# Editing a minibinder against phosphoheptose isomerase

The target is a bacterial phosphoheptose isomerase.

Target sequence: MRDRIIDIINDSIHIKERILHEQIDNIIKAAKTIIASLKSGGKVLIFGNGGSAADAQHIAAEFVGRFQAERKALPAISLNTNTSILTALSNDYGYEIVFSRQIEALARPGDVAIGISTSGKARNVLLAMKKAKEMGLKTICLTGGSGGELLKCAGLCFIVPSAVTARIQEAHITIGHIICELVENGLIK

Starting binder: MDFRAYSDDDLRIAIQAFEIILRELYAIGRATGLDKNPEFNAVVASLNGDLEDAKRILREHEARRRQ

The predicted pose of the binder on its target:
Amino acid sequence: MRDRIIDIINDSIHIKERILHEQIDNIIKAAKTIIASLKSGGKVLIFGNGGSAADAQHIAAEFVGRFQAERKALPAISLNTNTSILTALSNDYGYEIVFSRQIEALARPGDVAIGISTSGKARNVLLAMKKAKEMGLKTICLTGGSGGELLKCAGLCFIVPSAVTARIQEAHITIGHIICELVENGLIK
Amino acid sequence: MDFRAYSDDDLRIAIQAFEIILRELYAIGRATGLDKNPEFNAVVASLNGDLEDAKRILREHEARRRQ
């Protein structure tokens, strides 16, 4: 029992080390992309399924509220939260378009779309990222494994080097928090 | 990673990213006793090395600008 717990913690820590060593350029680019969009009057739209839906809501809340510093609210929307939209779109068109339809309605050129899929294969995330790119949004994805088809349609993609969904999601929220702090610091100064 | 190729702004962002993670690892290590684990300590040492390299290079860039 104790040894298993220690192994899980160490695995998560090693993944964080790999993210810094292998993807620091992606962290820098993501932070700069979001700062530039927000300074130009854009907003952040975030979406994912299951645990990634929780991550999307979490990250959006950090922008609208605050993360580490007192500052003005920053515009961010999680596309997972309006159950009337989700159920109506799922019932009338199918769940695969539940995020892309909201991108179509709510996004403007220069906004940032953040798609979260631990497998990189979630169809509704893929369709939303394609729509975002077509509409002139900056596109950032948080993935795992091989990155899947999201690599082809996102301008920037984080690939967590793990096959274990729980480890991937831990890394995704870590990346989200790093980006929130960097963006917050870059906008205050 | 080659910090000598980074702009000053990119160095400052990278330094912040390393500091964010190291702050968390120091807290975890103290709270759990993982700071006695060789694999954990190797990770912390590796990240600290990168952080100190980035800081050193930024200081070198800033010194050249004063000339």

All structures here are models, and every effect on binding is a prediction drawn from them, not a measurement.

## Round 1: p.Ile21Lys + p.Phe40Ala

Binder Ile21, in helix 1, rests against target Leu20 and Ile178, while Phe40, in helix 2, meets target Ile13. With both replaced, predicted affinity is much lower, and the model finds no reliable binding mode. Adding charge to a hydrophobic patch and removing an aromatic ring could each be responsible.

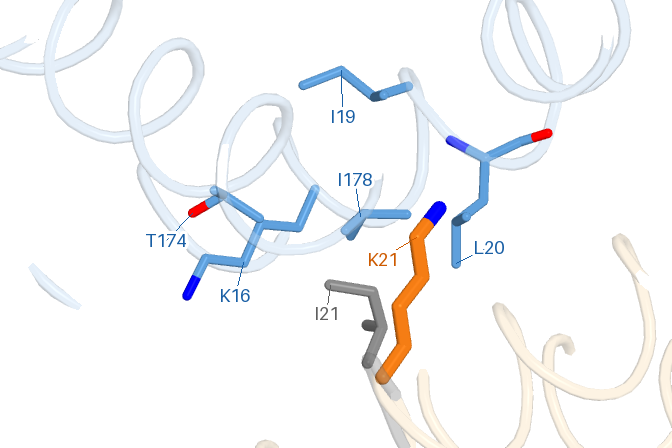
The p.Ile21Lys variant is overlaid on the earlier pose near target Lys16, Leu20 and Ile178, with the old side chain gray, the new one orange and target residues blue. Only one of the repeated predictions is pictured each time, with dashes for its possible hydrogen bonds; the text counts only contacts that most of the models share.

## Round 2: p.Asp10Lys

In helix 1, binder Asp10 touches target Ile28 and forms a salt bridge with target Lys32. Reversing its charge gives far lower predicted affinity. The binder cannot be placed with confidence, probably because an attraction to Lys32 has become a repulsion.

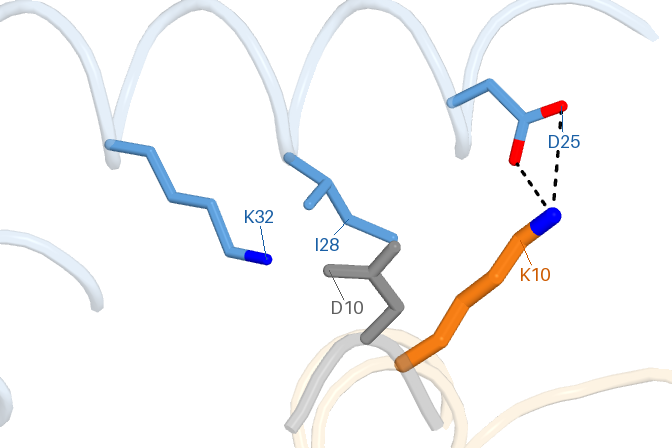
The p.Asp10Lys edit is shown with target Asp25, Ile28 and Lys32.

## Round 3: p.Val43Glu

Binder Val43, in helix 2, lies against target Ile13, His14 and Glu17. Predicted affinity is much lower with glutamate. Of those neighbors it keeps only Glu17, and binder Ser46 loses its hydrogen bond to that residue. Lost packing and adjacent negative charges may both contribute.

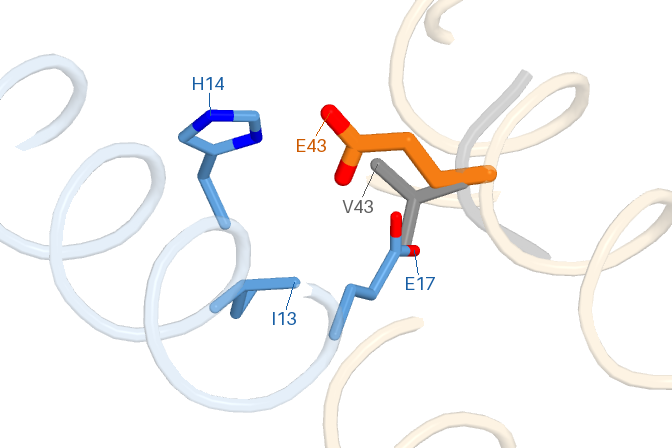
The p.Val43Glu edit is shown with target Ile13, His14 and Glu17.

## Round 4: p.Phe18Tyr

The ring of binder Phe18, in helix 1, covers target Leu20 and Ile24. Tyrosine gives higher predicted affinity, and this variant becomes the parent sequence. Both contacts survive, and the binder's loop residue Leu34 now reaches target Ile6 and Ile9. That extra packing may help, though how a hydroxyl brings it about is unclear.

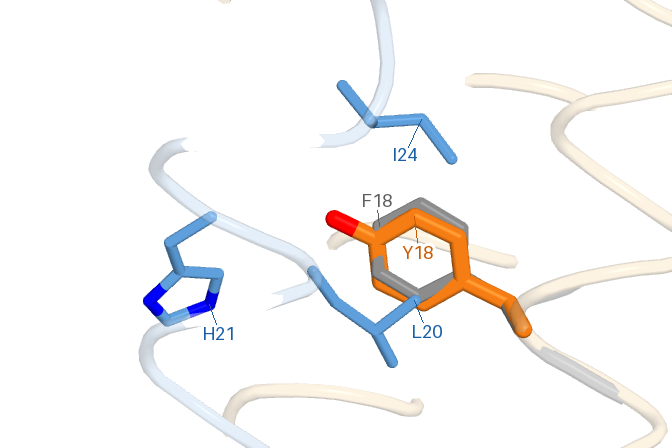
The p.Phe18Tyr edit is shown with target Leu20, His21 and Ile24.

## Round 5: p.Glu39Arg + p.Val43Glu

In helix 2, binder Glu39 touches target Asn10 and hydrogen-bonds to His14, while Val43 meets target Ile13, His14 and Glu17. Together the edits leave predicted affinity lower than the parent sequence's. Arg39 forms a salt bridge with target Asp11, and Glu43 takes over the His14 bond but sits close to Glu17. The new bonds apparently do not offset the costs.

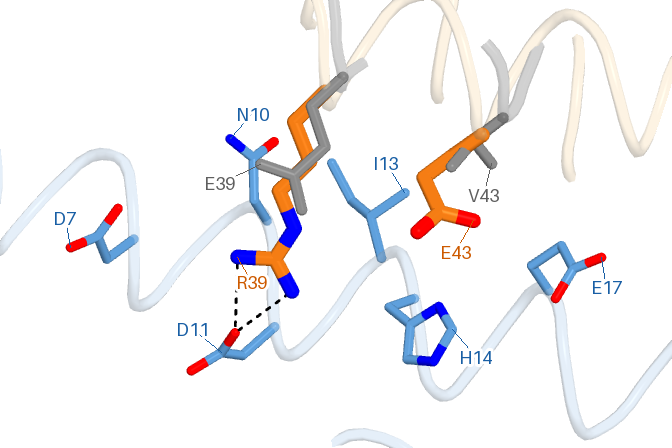
The p.Glu39Arg + p.Val43Glu edits are shown with target Asn10, Asp11, His14 and Glu17.

## Round 6: p.Ser46Met

Binder Ser46, in helix 2, hydrogen-bonds to target Glu17. A large drop in predicted affinity follows the edit. Methionine lies against target Glu17 and His21 but cannot replace the bond, and binder Leu34, Glu39 and Val43 each lose a contact. A small polar residue seems better suited here.

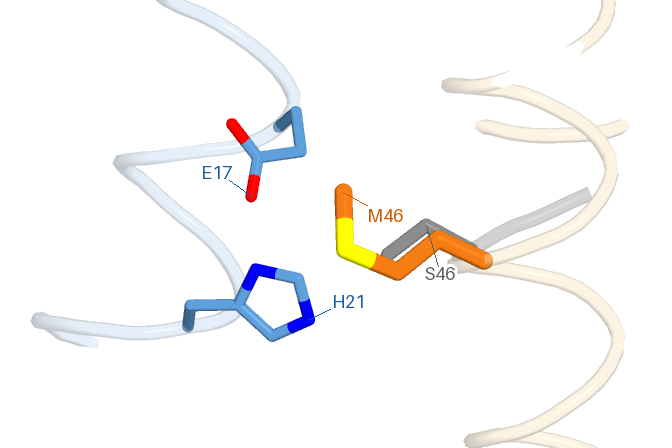
The p.Ser46Met edit is shown with target Glu17 and His21.

## Round 7: p.Ile21Leu + p.Ser46Met

Binder Ile21 contacts target Leu20 and Ile178, and Ser46 bonds to target Glu17. Predicted affinity is lower for this pair. Leu21 trades Ile178 for target Lys16, Met46 touches Glu17 without bonding, and binder Glu39 loses its contacts. The penalty is milder than for methionine alone, suggesting that leucine partly compensates.

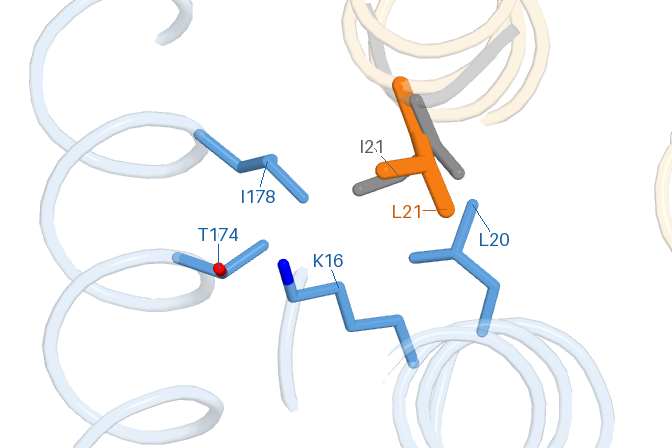
The p.Ile21Leu edit is shown with target Lys16, Leu20 and Ile178.

## Round 8: p.Val43Glu

Binder Val43, against target Ile13, His14 and Glu17, is now replaced alone in the Tyr18 background. The result is far lower predicted affinity. Glu43 hydrogen-bonds to His14, but binder Glu39 loses its own bond there, and the Ile13 packing goes. The two glutamates, one helical turn apart, may compete for the histidine.

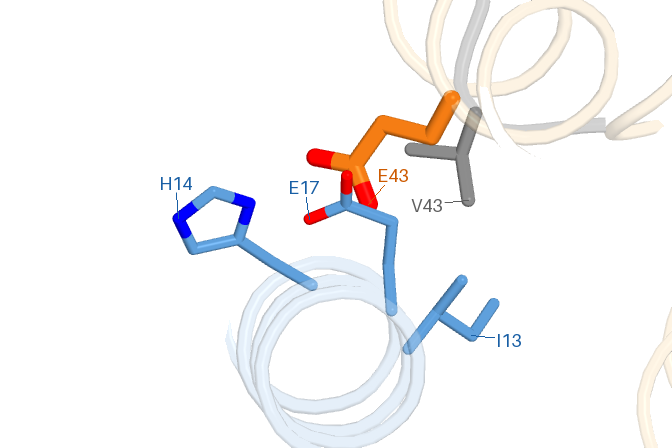
The p.Val43Glu edit is shown with target Ile13, His14 and Glu17.

## Round 9: p.Glu39Arg

Binder Glu39 touches target Asn10 and bonds to His14. With arginine, predicted affinity is essentially unchanged, and the parent sequence stays. A salt bridge to target Asp11 replaces the His14 bond, and binder Leu34 and Val43 each lose a contact. Gains and losses seem to cancel.

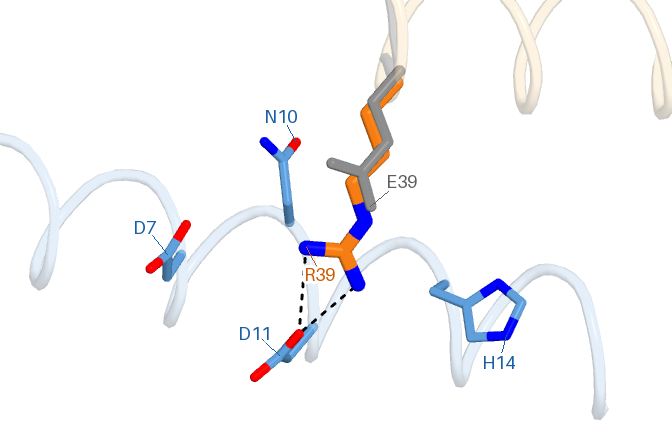
The p.Glu39Arg edit is shown with target Asn10, Asp11 and His14.

## Round 10: p.Arg12Gln + p.Arg23Tyr

In helix 1, binder Arg12 has no lasting target contact, whereas Arg23 forms a salt bridge with target Glu181. Replacing both makes predicted affinity much lower. Neither new residue holds a contact, and binder Leu34 leaves target Ile6 and Ile9. The missing bridge is a plausible cause, but the edits are not separated.

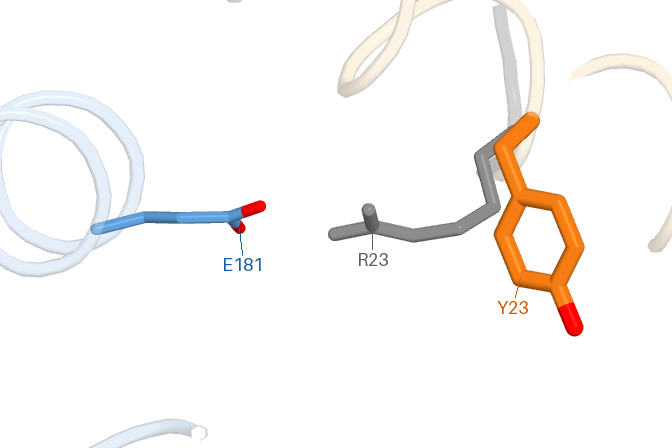
The p.Arg23Tyr edit is shown with target Glu181.

## Round 11: p.Asp10Phe

An aromatic ring replaces binder Asp10, which touches target Ile28 and pairs with Lys32. Predicted affinity is far lower, and no dependable pose emerges. Since an uncharged residue fares as poorly as lysine, the salt bridge itself probably matters, although bulk may also interfere.

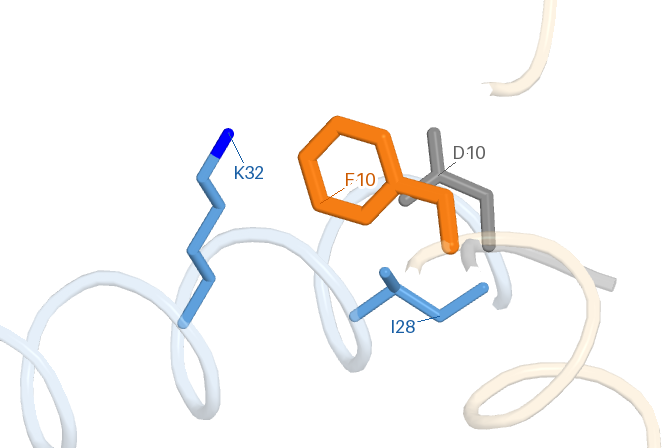
The p.Asp10Phe edit is shown with target Ile28 and Lys32.

## Round 12: p.Arg23Lys

Binder Arg23, the partner of target Glu181, is exchanged for another basic residue. Lysine gives lower predicted affinity. It makes no persistent contact, and binder Leu34 and Glu39 also lose packing. Charge alone seems insufficient: arginine's reach and broad guanidinium group may be what secures the bridge.

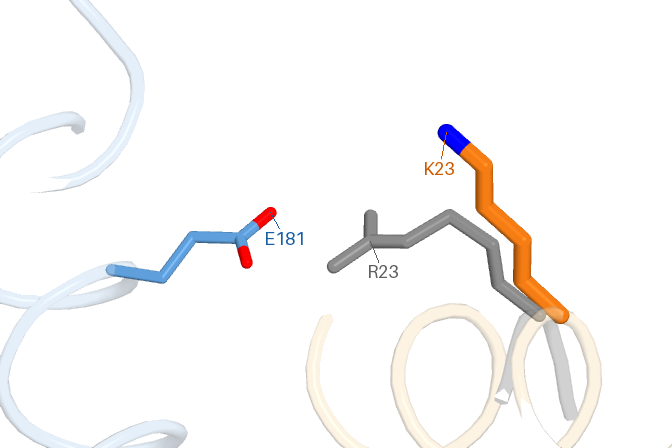
The p.Arg23Lys edit is shown with target Glu181.

## Round 13: p.Ile21Leu + p.Glu39Arg

Binder Ile21 meets target Leu20 and Ile178, and Glu39 meets target Asn10 and His14. Predicted affinity is higher, so both edits enter the parent sequence. Leu21 contacts target Lys16 and Leu20, Arg39 pairs with target Asp11, and the binder's loop residue Asn37 gains a hydrogen bond to Asn10. Arginine alone was neutral, so leucine's different branching probably helps, at least alongside it.

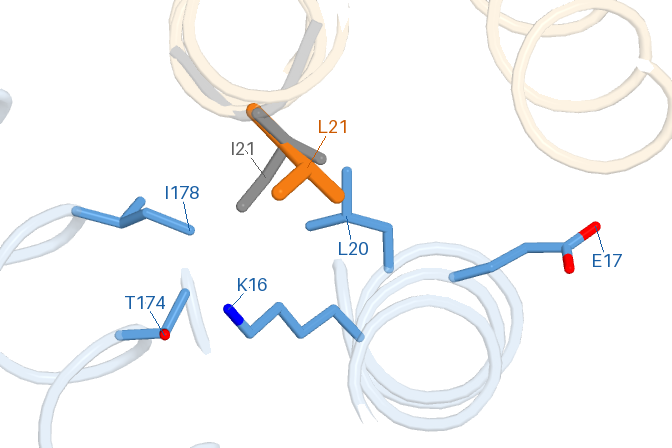
The p.Ile21Leu edit is shown with target Lys16, Leu20 and Ile178.

## Round 14: p.Val43Lys

Binder Val43 now touches target Ile13 and Glu17. Predicted affinity is much lower with lysine. It contacts both, plus His14, yet forms no salt bridge with Glu17, and binder Asn37 loses its bond. An unpaired charge near binder Arg39 may be costly.

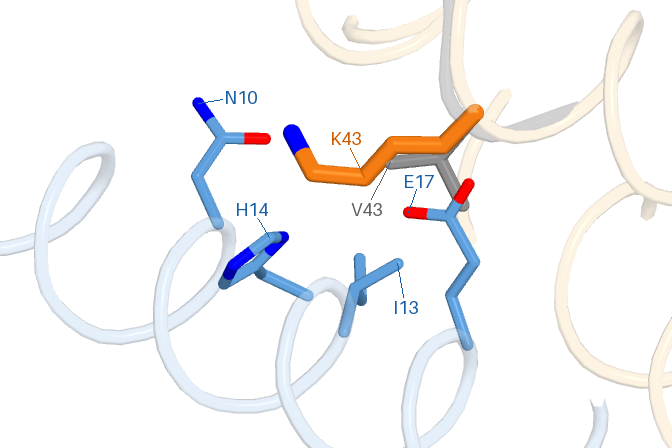
The p.Val43Lys edit is shown with target Ile13, His14 and Glu17.

## Round 15: p.Ala17Val + p.Val43Tyr

Binder Ala17, in helix 1, only grazes target Leu20, Ile24, Ile27, Ile178 and Leu182, while Val43 meets target Ile13 and Glu17. Enlarging both yields far lower predicted affinity. Val17 presses into that hydrophobic patch and Tyr43 reaches target Asn10, Ile13 and His14, but binder Met1, Tyr6 and Ile13 each lose a contact. Either larger residue could be wedging the proteins apart.

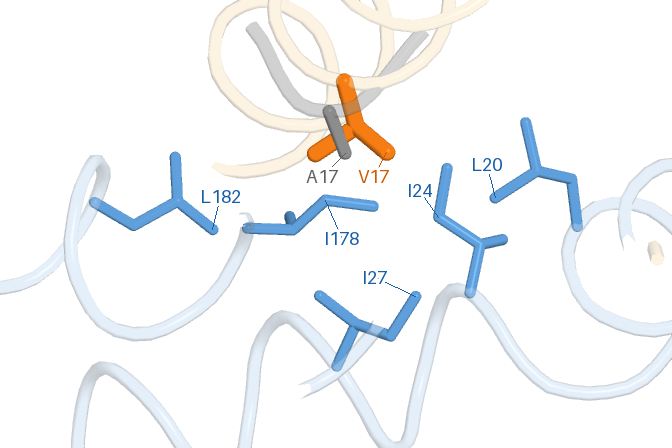
The p.Ala17Val edit is shown with target Leu20, Ile24, Ile178 and Leu182.

## Round 16: p.Leu47Lys

Binder Leu47, in helix 2, rests on target Glu17 and Leu20. The edit leaves predicted affinity much lower, with no well-defined complex. Despite the nearby acid, covering Leu20 probably calls for a nonpolar side chain.

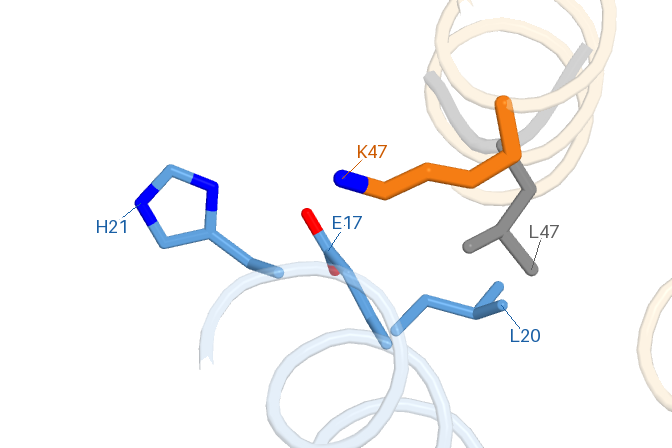
The p.Leu47Lys edit is shown with target Glu17, Leu20 and His21.

## Round 17: p.Val43Glu

Binder Val43, against target Ile13 and Glu17, is replaced with Leu21 and Arg39 already present. Here predicted affinity is higher, and Glu43 joins the parent sequence. It touches Ile13 and hydrogen-bonds to target His14, though it remains near Glu17, and binder Tyr18 bonds to the backbone of target Leu20.

Arg39 may free His14 and offset the new charge. However, round 5 had much the same contacts and lower predicted affinity. It differed only in having Ile21, so the benefit seems to depend on Leu21 in a way the contacts do not explain.

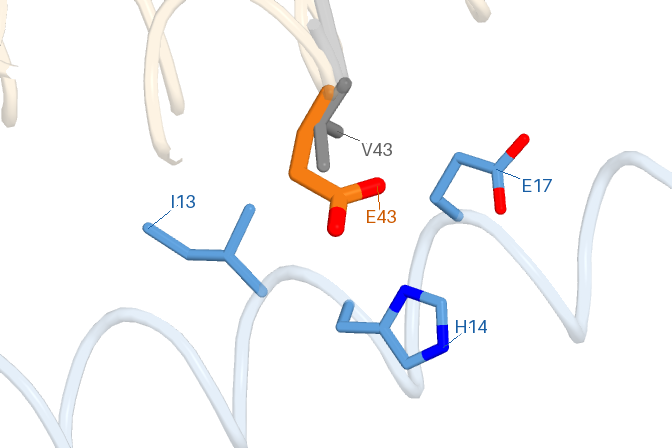
The p.Val43Glu edit is shown with target Ile13, His14 and Glu17.

## Round 18: p.Ala14Leu

Binder Ala14, in helix 1, sits against target Ile24. Leucine brings far lower predicted affinity and an uncertain placement of the binder. There is probably too little room for more than a small side chain.

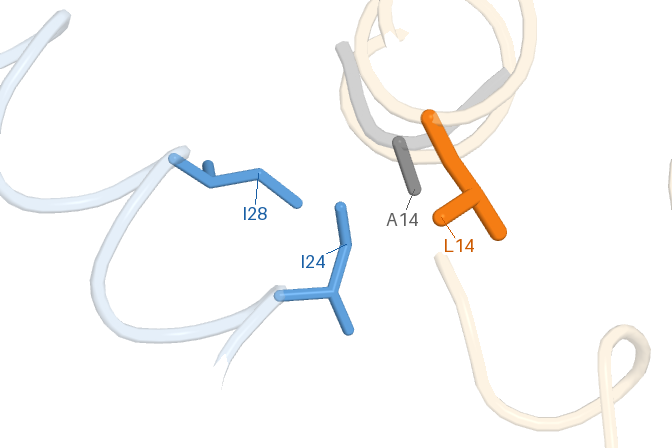
The p.Ala14Leu edit is shown with target Ile24 and Ile28.

## What the predictions favor

The best design, from round 17, carries p.Phe18Tyr + p.Ile21Leu + p.Glu39Arg + p.Val43Glu. Its interface is confidently modeled, and its predicted affinity is much higher than the starting binder's.

Final binder: MDFRAYSDDDLRIAIQAYEILLRELYAIGRATGLDKNPRFNAEVASLNGDLEDAKRILREHEARRRQ

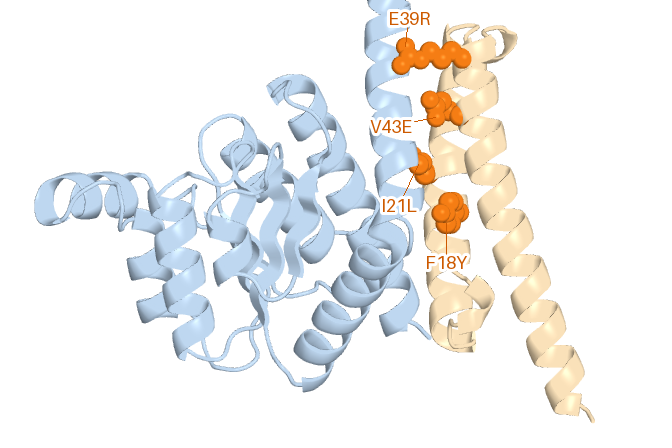
The final complex has the target in pale blue, the binder in pale orange and the changed side chains as orange spheres.

The predictions favor close nonpolar packing over target Leu20, Ile24, Ile28, Ile178 and Leu182. Binder Tyr18, Leu21 and Leu47 surround Leu20, and the binder's Ile13 and Ile20 cover more of this surface. Ala14, and possibly Ala17, should stay small. Binder Phe40 and Leu34 extend the packing to target Ile13, Ile6 and Ile9.

Around this core, the models favor specific polar pairs: binder Asp10 with target Lys32, Arg23 with target Glu181, and Ser46 with target Glu17. Binder Arg39 facing target Asp11 and Glu43 facing target His14 depend on context, with Glu43 favored only once Leu21 and Arg39 are both present.

Avoid lysine at binder positions 43 and 47, and probably 21, as well as added bulk at 14 or 46 and replacements that break the salt bridges at 10 or 23.